# Side-chain preferences at a nanobody–adhesin interface

The target was an adhesin from Enterobacterales, possibly a single domain of it: MLAGIILPGKKVPNVSTGIISESVAFSTKQLDKKFKHAADFDVTTTRKNGDTIAEYQTAIKSHLDNKTTYEHGTYLLVPESKVFFNPQTNNVVVVDKSGNFVSGWKLDPQTKQYENFINNGTLR

The starting binder was a nanobody of 116 residues: QVQLVESGGGLVRTGGSLRLSCAASGSDFAFLIVKWYRQAPGLQREWIATIYAGGTTSYASSVEGRFTGSRENEETVYLYLNNLEPEDTAVYYCEVFDLRVRKSYWGQGTQVTVSS

Structure prediction before any mutation:
């Protein structure tokens, strides 16, 4: 159930084709570490195992490939990162400069984080 | 360029209801944040509601519980005004913020008049 996992170190190609998830590398270690955010992407189980980690990866790929998801801003804790934002769900996914999945979560519109992100492209 | 048309204003008695609409064309509705404002005679323009692109809403305390914003289709945002009071008399405006081009567009305003 780990289809689509890309080995560490794979360079992110130019995403001119519009299939963003094909340019993003996922590691099981990072998905495990960030599984606490899986509910934001409609992965409702709290059980963490190989199957639910694969479900989480699939949910992140679905976010990245959603037609209303677009690149906006940078996550300041990860230098030169890219943020892929969906205004329908308010979800963000952060990808580092090497193309690795870093994290994702749901922004709350009533917070400074959302306001700074929308207005200045600065996610912190 | 986004084109906005507001409608639904009118004259209503105290306790009455109206439905305002803000129709947007010329942009992808999925990327629009819609805000409602009102301006009573002699007063500053007041923010009253925000309807985010995904349908989440927020309200000013002066209207919360009485006014409801809704994205019922892919072209129009509605503002339902219930239990209207004379103090709600104002010109109501929608502002549309396009997230991708980061630009705001304003409607012409629609008059709401609440008689005692």
């Amino acid at each position: 159930m780990l289809a689509g996992i890309i080995l560490p170190g794979k360079k992110v190609p130019n995403v001119s084709t519009g299939i963003i998830s094909e340019s993003v590398a996922f590691s099981t270690k990072q998905l495990d570490k960030k599984f606490k955010h899986a509910a934001d992407f409609d992965v409702t189980t709290t059980r963490k195992n190989g199957d639910t980690i694969a479900e989480y990866q699939t949910a992140i790929k679905s976010h990245l490939d959603n037609k209303t998801t677009y690149e906006h801003g940078t996550y300041l804790l990860v230098p030169e990162s890219k943020v892929f934002f969906n205004p329908q769900t308010n979800n963000v996914v952060v990808v580092d400069k090497s193309g690795n999945f870093v994290s994702g979560w749901k922004l709350d519109p009533q917070t400074k984080q959302y306001e700074n992100f929308i207005n200045n492209g600065t996610l912190r | 360029q986004v084109q906005l048309v507001e409608s639904g204003g009118g004259l209503v008695r105290t306790g009455g209801s109206l439905r305002l609409s803000c129709a947007a064309s010329g942009s992808d509705f999925a990327f629009l944040i819609v805000k409602w404002y009102r301006q009573a005679p002699g007063l500053q323009r007041e923010w009253i509601a925000t309807i985010y692109a995904g349908g989440t809403t927020s309200y000013a305390s002066s209207v919360e519980g009485r006014f409801t914003g809704s994205r019922e289709n892919e072209e129009t945002v509605y503002l339902y005004l219930n239990n209207l009071e004379p103090e709600d008399t104002a010109v109501y405006y929608c502002e549309v913020f396009d997230l991708r081009v980061r630009k705001s567009y304003w409607g012409q305003g629609t008059q709401v008049t609440v008689s005692s």

The site combined strand residues of the target (Tyr70, His72), loop residues (Thr68, Pro87, Gln88, Pro109) and helical residues (Tyr114, Ile118, Asn119). The binder initially approached Pro87 and Gln88 with CDR1 and CDR2, laid Tyr52 against Pro109 and Tyr114, and reached Tyr70, His72, Ile118 and Asn119 with CDR3. Numbering is sequential along each chain and follows no antibody scheme.

All structures and outcomes were computed, and none was measured in the laboratory. Each round introduced mutations into the template, the best binder so far, and compared the variant with it.

## The Gln88 loop and Tyr70

In round 1, V34I+G54N was predicted to be beneficial for binding. Position 34 in CDR1 made no steady target contact as either residue. In CDR2, Gly54 had formed a backbone-to-backbone hydrogen bond with the target's Pro87, whereas Asn54 rested against Gln88. The binder's Phe97 also gained contact with the target's Ile118, while Arg102 lost a hydrogen bond to the Asn119 backbone. A small amide plausibly suited this polar loop, but neither mutation could be credited alone. The pair entered the template.

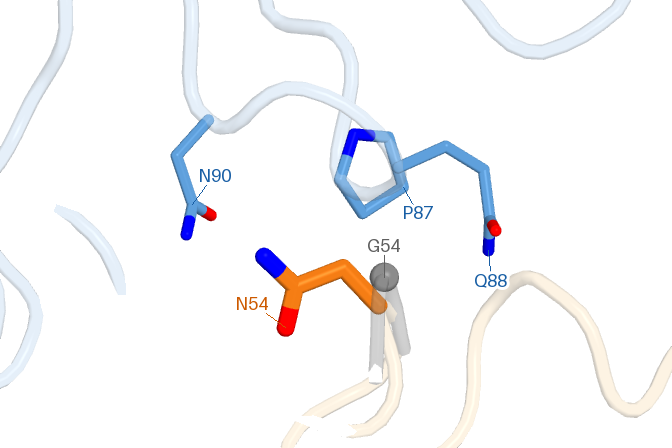
G54N beside the target's Pro87, Gln88 and Asn90, with the old side chain in gray, the new one in orange and target residues in blue. Throughout, dashed lines are the polar contacts of just the one model drawn; the description keeps to bonds found in a majority of the models.

In round 2, R100W greatly weakened predicted binding. Arg100 in CDR3 had lain against the target's Tyr70, and with tryptophan no reliable pose was found. Arginine can place its positive charge over an aromatic ring, an interaction that a rigid, neutral indole may have failed to replace. The template kept Arg100.

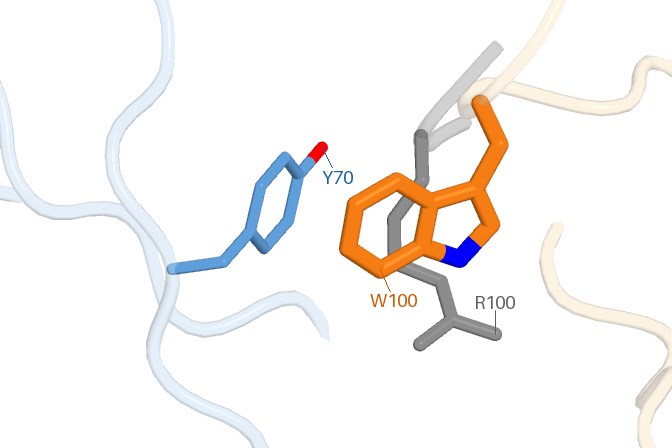
R100W near the target's Tyr70, with the variant laid onto the earlier design's pose.

Round 3 introduced A30H, and binding was expected to improve. His30 in CDR1 kept the hydrogen bond from its backbone to the target's Gln88 and, unlike alanine, reached Thr68. The binder's Asn54 and Arg102 also gained hydrogen bonds to the target backbone, at Gln88 and His72 respectively. A larger side chain here may have helped to seat the whole binder. A30H was carried forward.

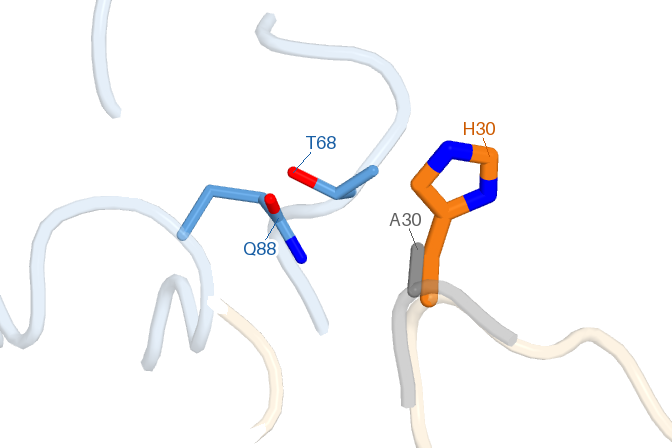
A30H beside the target's Thr68 and Gln88.

## The surface around His72 and Ile118

For R102F, in round 4, the predicted affinity was severely compromised. Arg102 in CDR3 had contacted the target's His72 and Asn120 and donated a hydrogen bond to the His72 backbone. Phenylalanine has no side-chain donor, which may explain why the variant could not be placed with confidence. It was discarded.

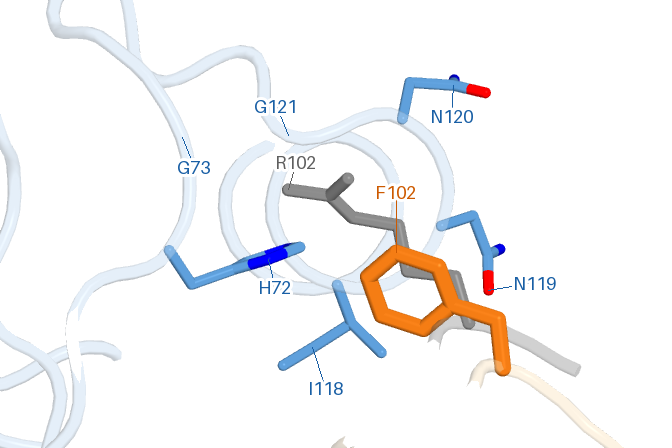
R102F among the target's His72, Gly73 and residues Ile118 to Gly121.

In round 5, the R102I variant's modelled affinity was far lower than the template's. Ile102 only grazed the target's His72, Ile118 and Asn119. Although His30 gained contact with Gln88, Asn54 lost its hydrogen bond to that residue, and Leu99 lost both its bond to His72 and its contact with Phe85. Arginine's reach and polar tip thus appeared to steady contacts well beyond its own, and it was retained.

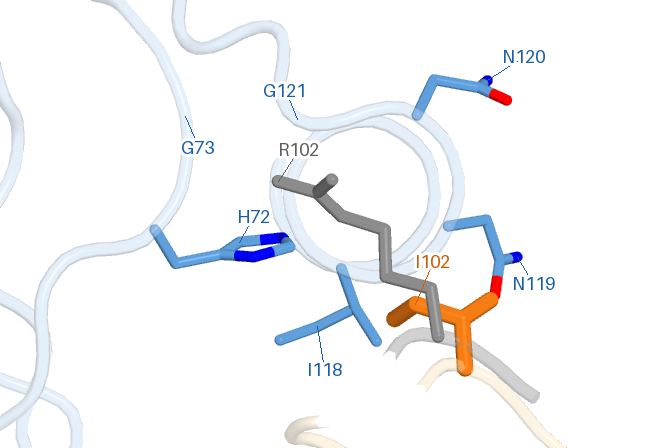
R102I among the target's His72, Gly73 and residues Ile118 to Gly121.

In round 6, N54Q+R102K was predicted to be highly detrimental. No dependable pose remained, although both mutations were conservative. Glutamine lengthened the side chain that had bonded to the target's Gln88 backbone, while lysine kept the charge beside His72 but lacked arginine's broad set of donors. Either could have disturbed the hydrogen-bond geometry, and neither was adopted.

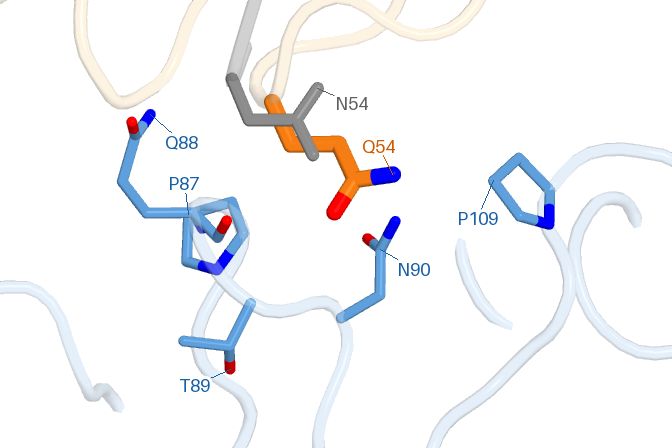
N54Q beside the target's Pro87, Gln88, Thr89, Asn90 and Pro109.

In round 7, L99H sharply weakened computed binding. Leu99 in CDR3 had nestled among the target's Phe85, Pro87 and Ile118, with its backbone bonded to His72. The histidine variant had no convincing pose, perhaps because a flat, polar ring fitted poorly into this hydrophobic patch. Leucine stayed in the template.

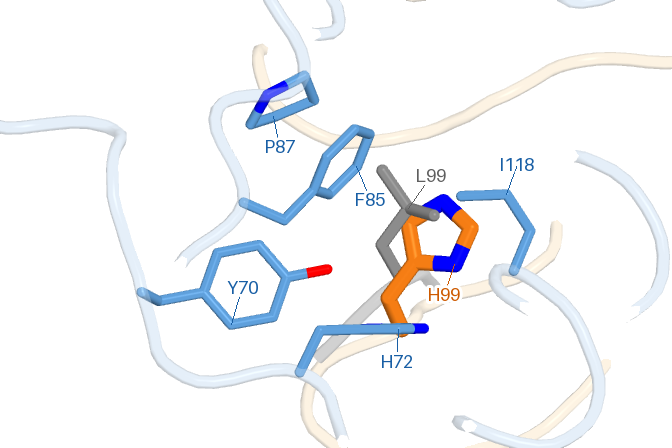
L99H near the target's Tyr70, His72, Phe85, Pro87 and Ile118, with the variant laid onto the earlier design's pose.

When K35H+N54H was introduced in round 8, binding was expected to weaken greatly. Lys35 in CDR1 had only brushed the target's Glu115, whereas Asn54 had both contacted Gln88 and bonded to its backbone. The variant could not be positioned reliably and was dropped. The loss of a charge near the glutamate, the added bulk beside Gln88, or both could have been responsible.

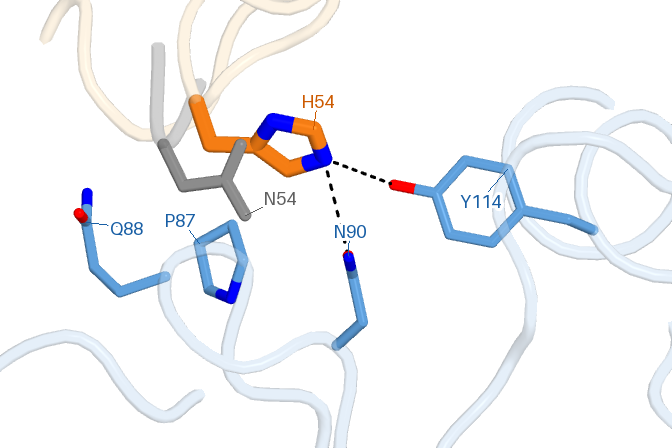
N54H near the target's Pro87, Gln88, Asn90 and Tyr114.

The predicted affinity for F97P, in round 9, was heavily compromised. Phe97, at the base of CDR3, had rested on the target's Ile118, and the proline variant gave no trustworthy pose. Proline removes the backbone NH and restricts the chain, so it may have distorted the loop as well as shrinking the hydrophobic side chain. It was not kept.

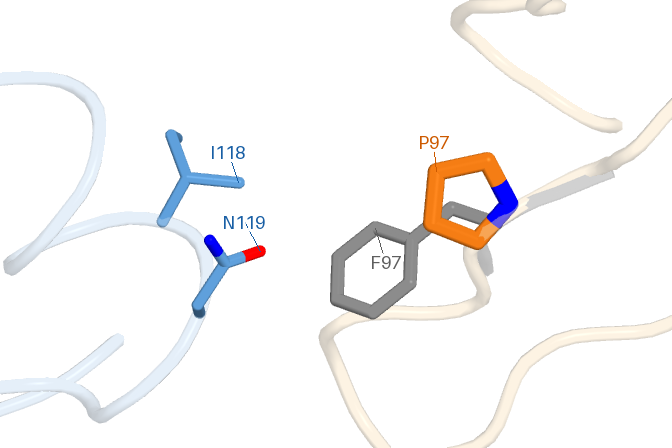
F97P near the target's Ile118 and Asn119, with the variant laid onto the earlier design's pose.

## The Pro87 patch and its periphery

In round 10, the F31M variant's computed affinity was lower than the template's. Phe31 in CDR1 had spanned the target's Thr68, Tyr70 and Pro87, of which methionine reached only the latter two. His30 also lost its backbone bond to Gln88, and Ala53 and Leu99 lost contact with Pro87 and Phe85 respectively. A broad, rigid ring probably filled this surface better than a flexible chain, and Phe31 remained.

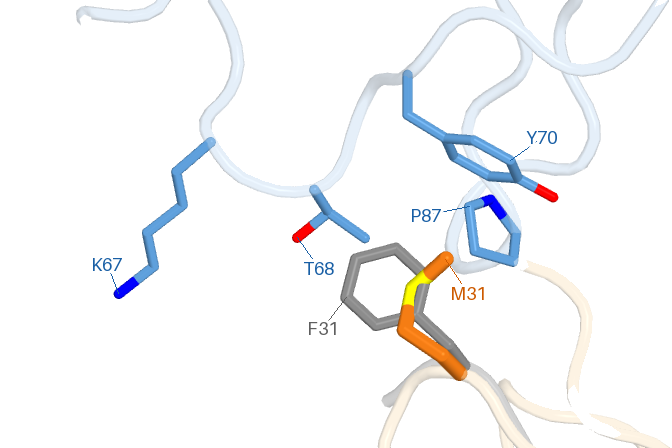
F31M beside the target's Lys67, Thr68, Tyr70 and Pro87.

In round 11, Y52P+L99I was predicted to be very unfavorable for binding. Pro52 in CDR2 kept the tyrosine's contact with the target's Pro109 but lost Tyr114. Ile99 retained Phe85 and Pro87 and gained Tyr70, but gave up Ile118 and the backbone bond to His72. The backbones of His30 and Ala53 also released Gln88, although His30 made new contacts with it. Both mutated positions had thus lost their hold on helical residues of the target, and the blame could not be divided. The template was unchanged.

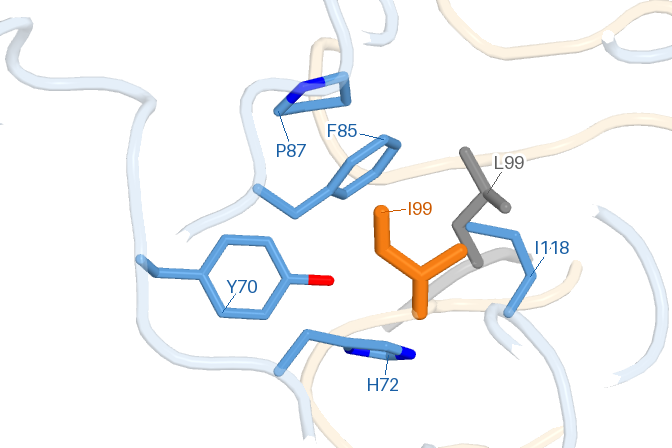
L99I among the target's Tyr70, His72, Phe85, Pro87 and Ile118.

In round 12, S58A left predicted binding essentially unchanged. Serine and alanine at this CDR2 position both made only glancing contact with the target's Gln110, suggesting that the hydroxyl contributed little. Ser58 was kept.

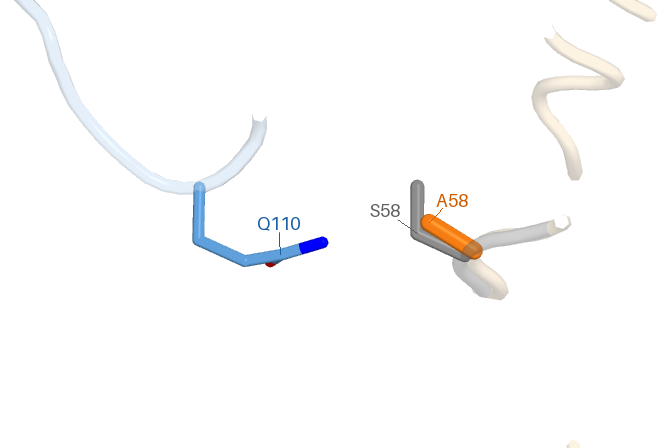
S58A near the target's Gln110.

With H30L in round 13, binding was expected to stay about the same. Leu30 preserved the backbone bond to the target's Gln88 but lost contact with Thr68, and the binder's Ala53 lost contact with Pro87. Neither contact seemed essential, so the advantage of histidine over alanine may have owed more to size than to the imidazole itself. His30 stayed in the template.

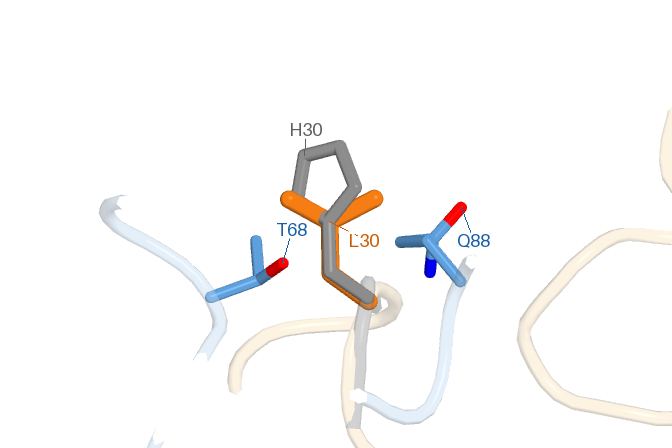
H30L beside the target's Thr68 and Gln88.

For R100Y, in round 14, the modelled affinity was badly compromised. Tyrosine might in principle have stacked on the target's Tyr70 in place of arginine, but no credible pose emerged. As with tryptophan, an aromatic ring seemed unable to substitute for a flexible, cationic side chain, and the mutation was rejected.

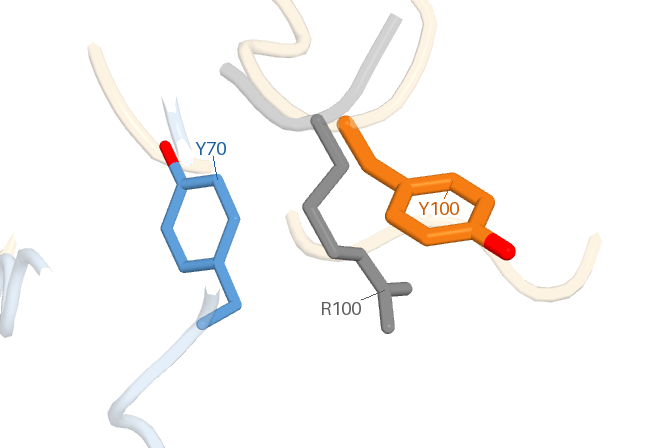
R100Y near the target's Tyr70, with the variant laid onto the earlier design's pose.

## The CDR3 loop and the CDR2 flank

In round 15, the D98E variant's predicted affinity was higher than the template's. Neither aspartate nor glutamate at this CDR3 position touched the target steadily, and the evident gain was a contact between the binder's His30 and the target's Gln88. The contacts did not explain the result, although an indirect effect on loop shape was possible. D98E was incorporated into the template.

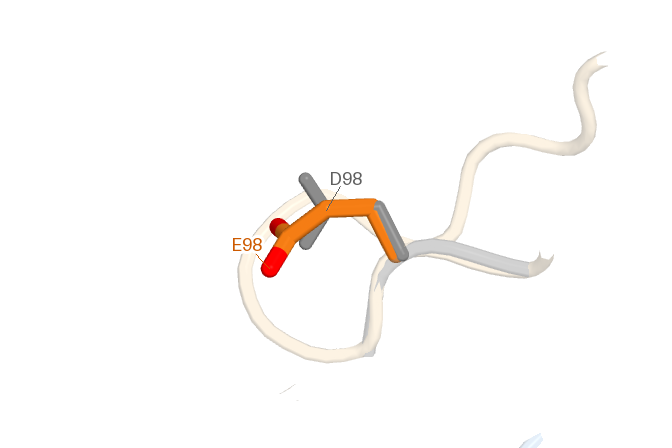
D98E, with no target residue close enough to be drawn.

In round 16, F97L was predicted to be neutral for binding. Leu97 only skimmed the target's Ile118 and Asn119, where phenylalanine had sat against Ile118, and the binder's Leu99 lost contact with Phe85. This tolerance suggested that the ring was dispensable and that proline had probably failed through its effect on the backbone. Phe97 was retained.

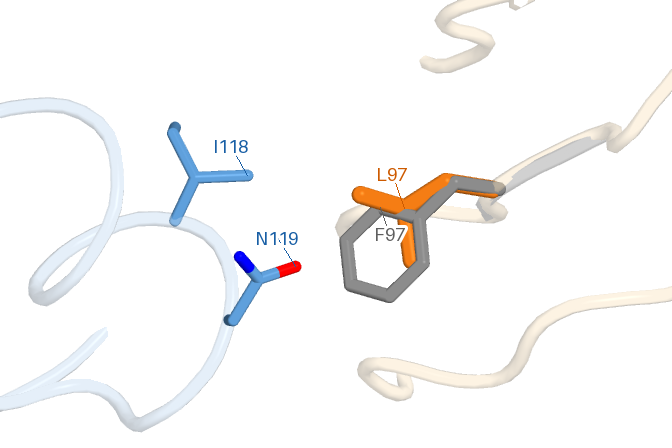
F97L near the target's Ile118 and Asn119.

In round 17, Y52S+S58G greatly weakened modelled binding. Ser52 lost the tyrosine's contacts with the target's Pro109 and Tyr114, Gly58 no longer approached Gln110 steadily, and Leu99 lost its backbone bond to His72. Since position 58 had tolerated alanine, removal of the aromatic ring was the likelier cause, although glycine could also have loosened CDR2. The pair was discarded.

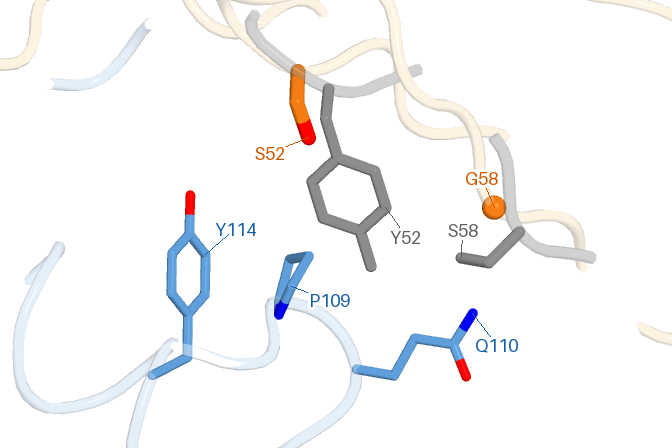
Y52S+S58G near the target's Pro109, Gln110 and Tyr114.

When R100E was introduced in round 18, binding was expected to become much weaker. The charge beside the target's Tyr70 was reversed, and no reliable pose was obtained. Glutamate is flexible and polar but poorly suited to the electron-rich face of a ring, so this result, with those for the aromatic replacements, pointed to a need for arginine's charge or shape. Arg100 remained.

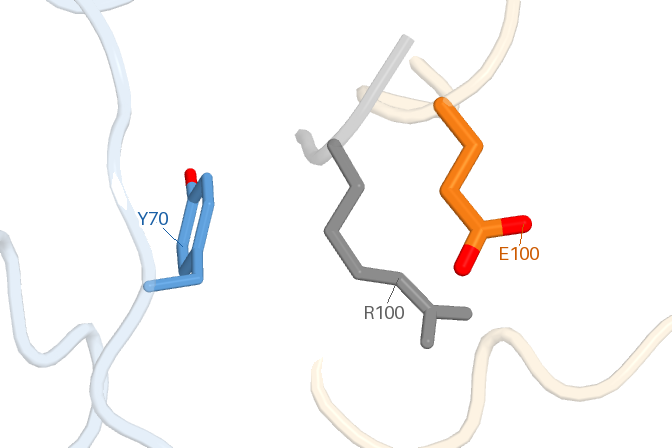
R100E near the target's Tyr70, with the variant laid onto the earlier design's pose.

The computed affinity for L99T, in round 19, was severely compromised, and the variant could not be placed confidently. Threonine is shorter and more polar than leucine and probably could not bridge the target's Phe85, Pro87 and Ile118. Together with the histidine and isoleucine variants, this suggested that both hydrophobicity and shape mattered. The template kept Leu99.

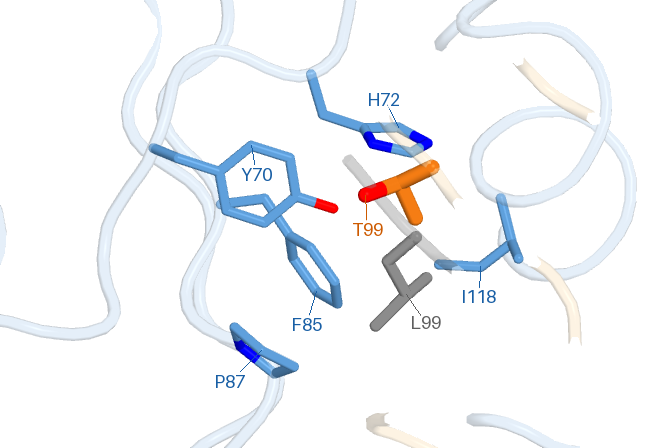
L99T near the target's Tyr70, His72, Phe85, Pro87 and Ile118, with the variant laid onto the earlier design's pose.

## The interface as a whole

The best design was the template established in round 15, carrying A30H+V34I+G54N+D98E. Its interface was modelled with confidence, and it was predicted to bind far better than the starting nanobody.

Its sequence was: QVQLVESGGGLVRTGGSLRLSCAASGSDFHFLIIKWYRQAPGLQREWIATIYANGTTSYASSVEGRFTGSRENEETVYLYLNNLEPEDTAVYYCEVFELRVRKSYWGQGTQVTVSS

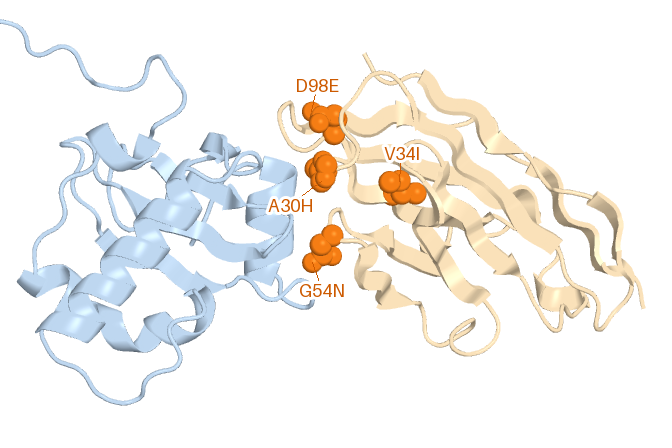
The final complex, with the target in pale blue, the binder in pale orange and the side chains that differ from the start as orange spheres.

The predictions favored a binder anchored by CDR3, with leucine at 99 on the target's hydrophobic Phe85, Pro87 and Ile118, arginine at 100 against Tyr70, and arginine at 102 bonding to the His72 backbone. Around this core they favored aromatic rings: phenylalanine at 31 across the target's Thr68, Tyr70 and Pro87 and, on the evidence of paired mutations only, tyrosine at 52 against Pro109 and Tyr114.

At the target's Gln88 loop, they favored histidine or leucine at binder position 30, with backbone hydrogen bonds from positions 30 and 53. Asparagine at 54 and isoleucine at 34 were supported only as a pair. Glutamate was preferred to aspartate at 98 without steady target contact, while 97 accepted phenylalanine or leucine and 58 accepted serine or alanine.

The changes to avoid, according to the predictions, were aromatic or acidic residues at 100, hydrophobic residues at 102, polar residues at 99, proline at 97 and methionine at 31. More tentatively, they also argued against shrinking Tyr52 or enlarging Asn54.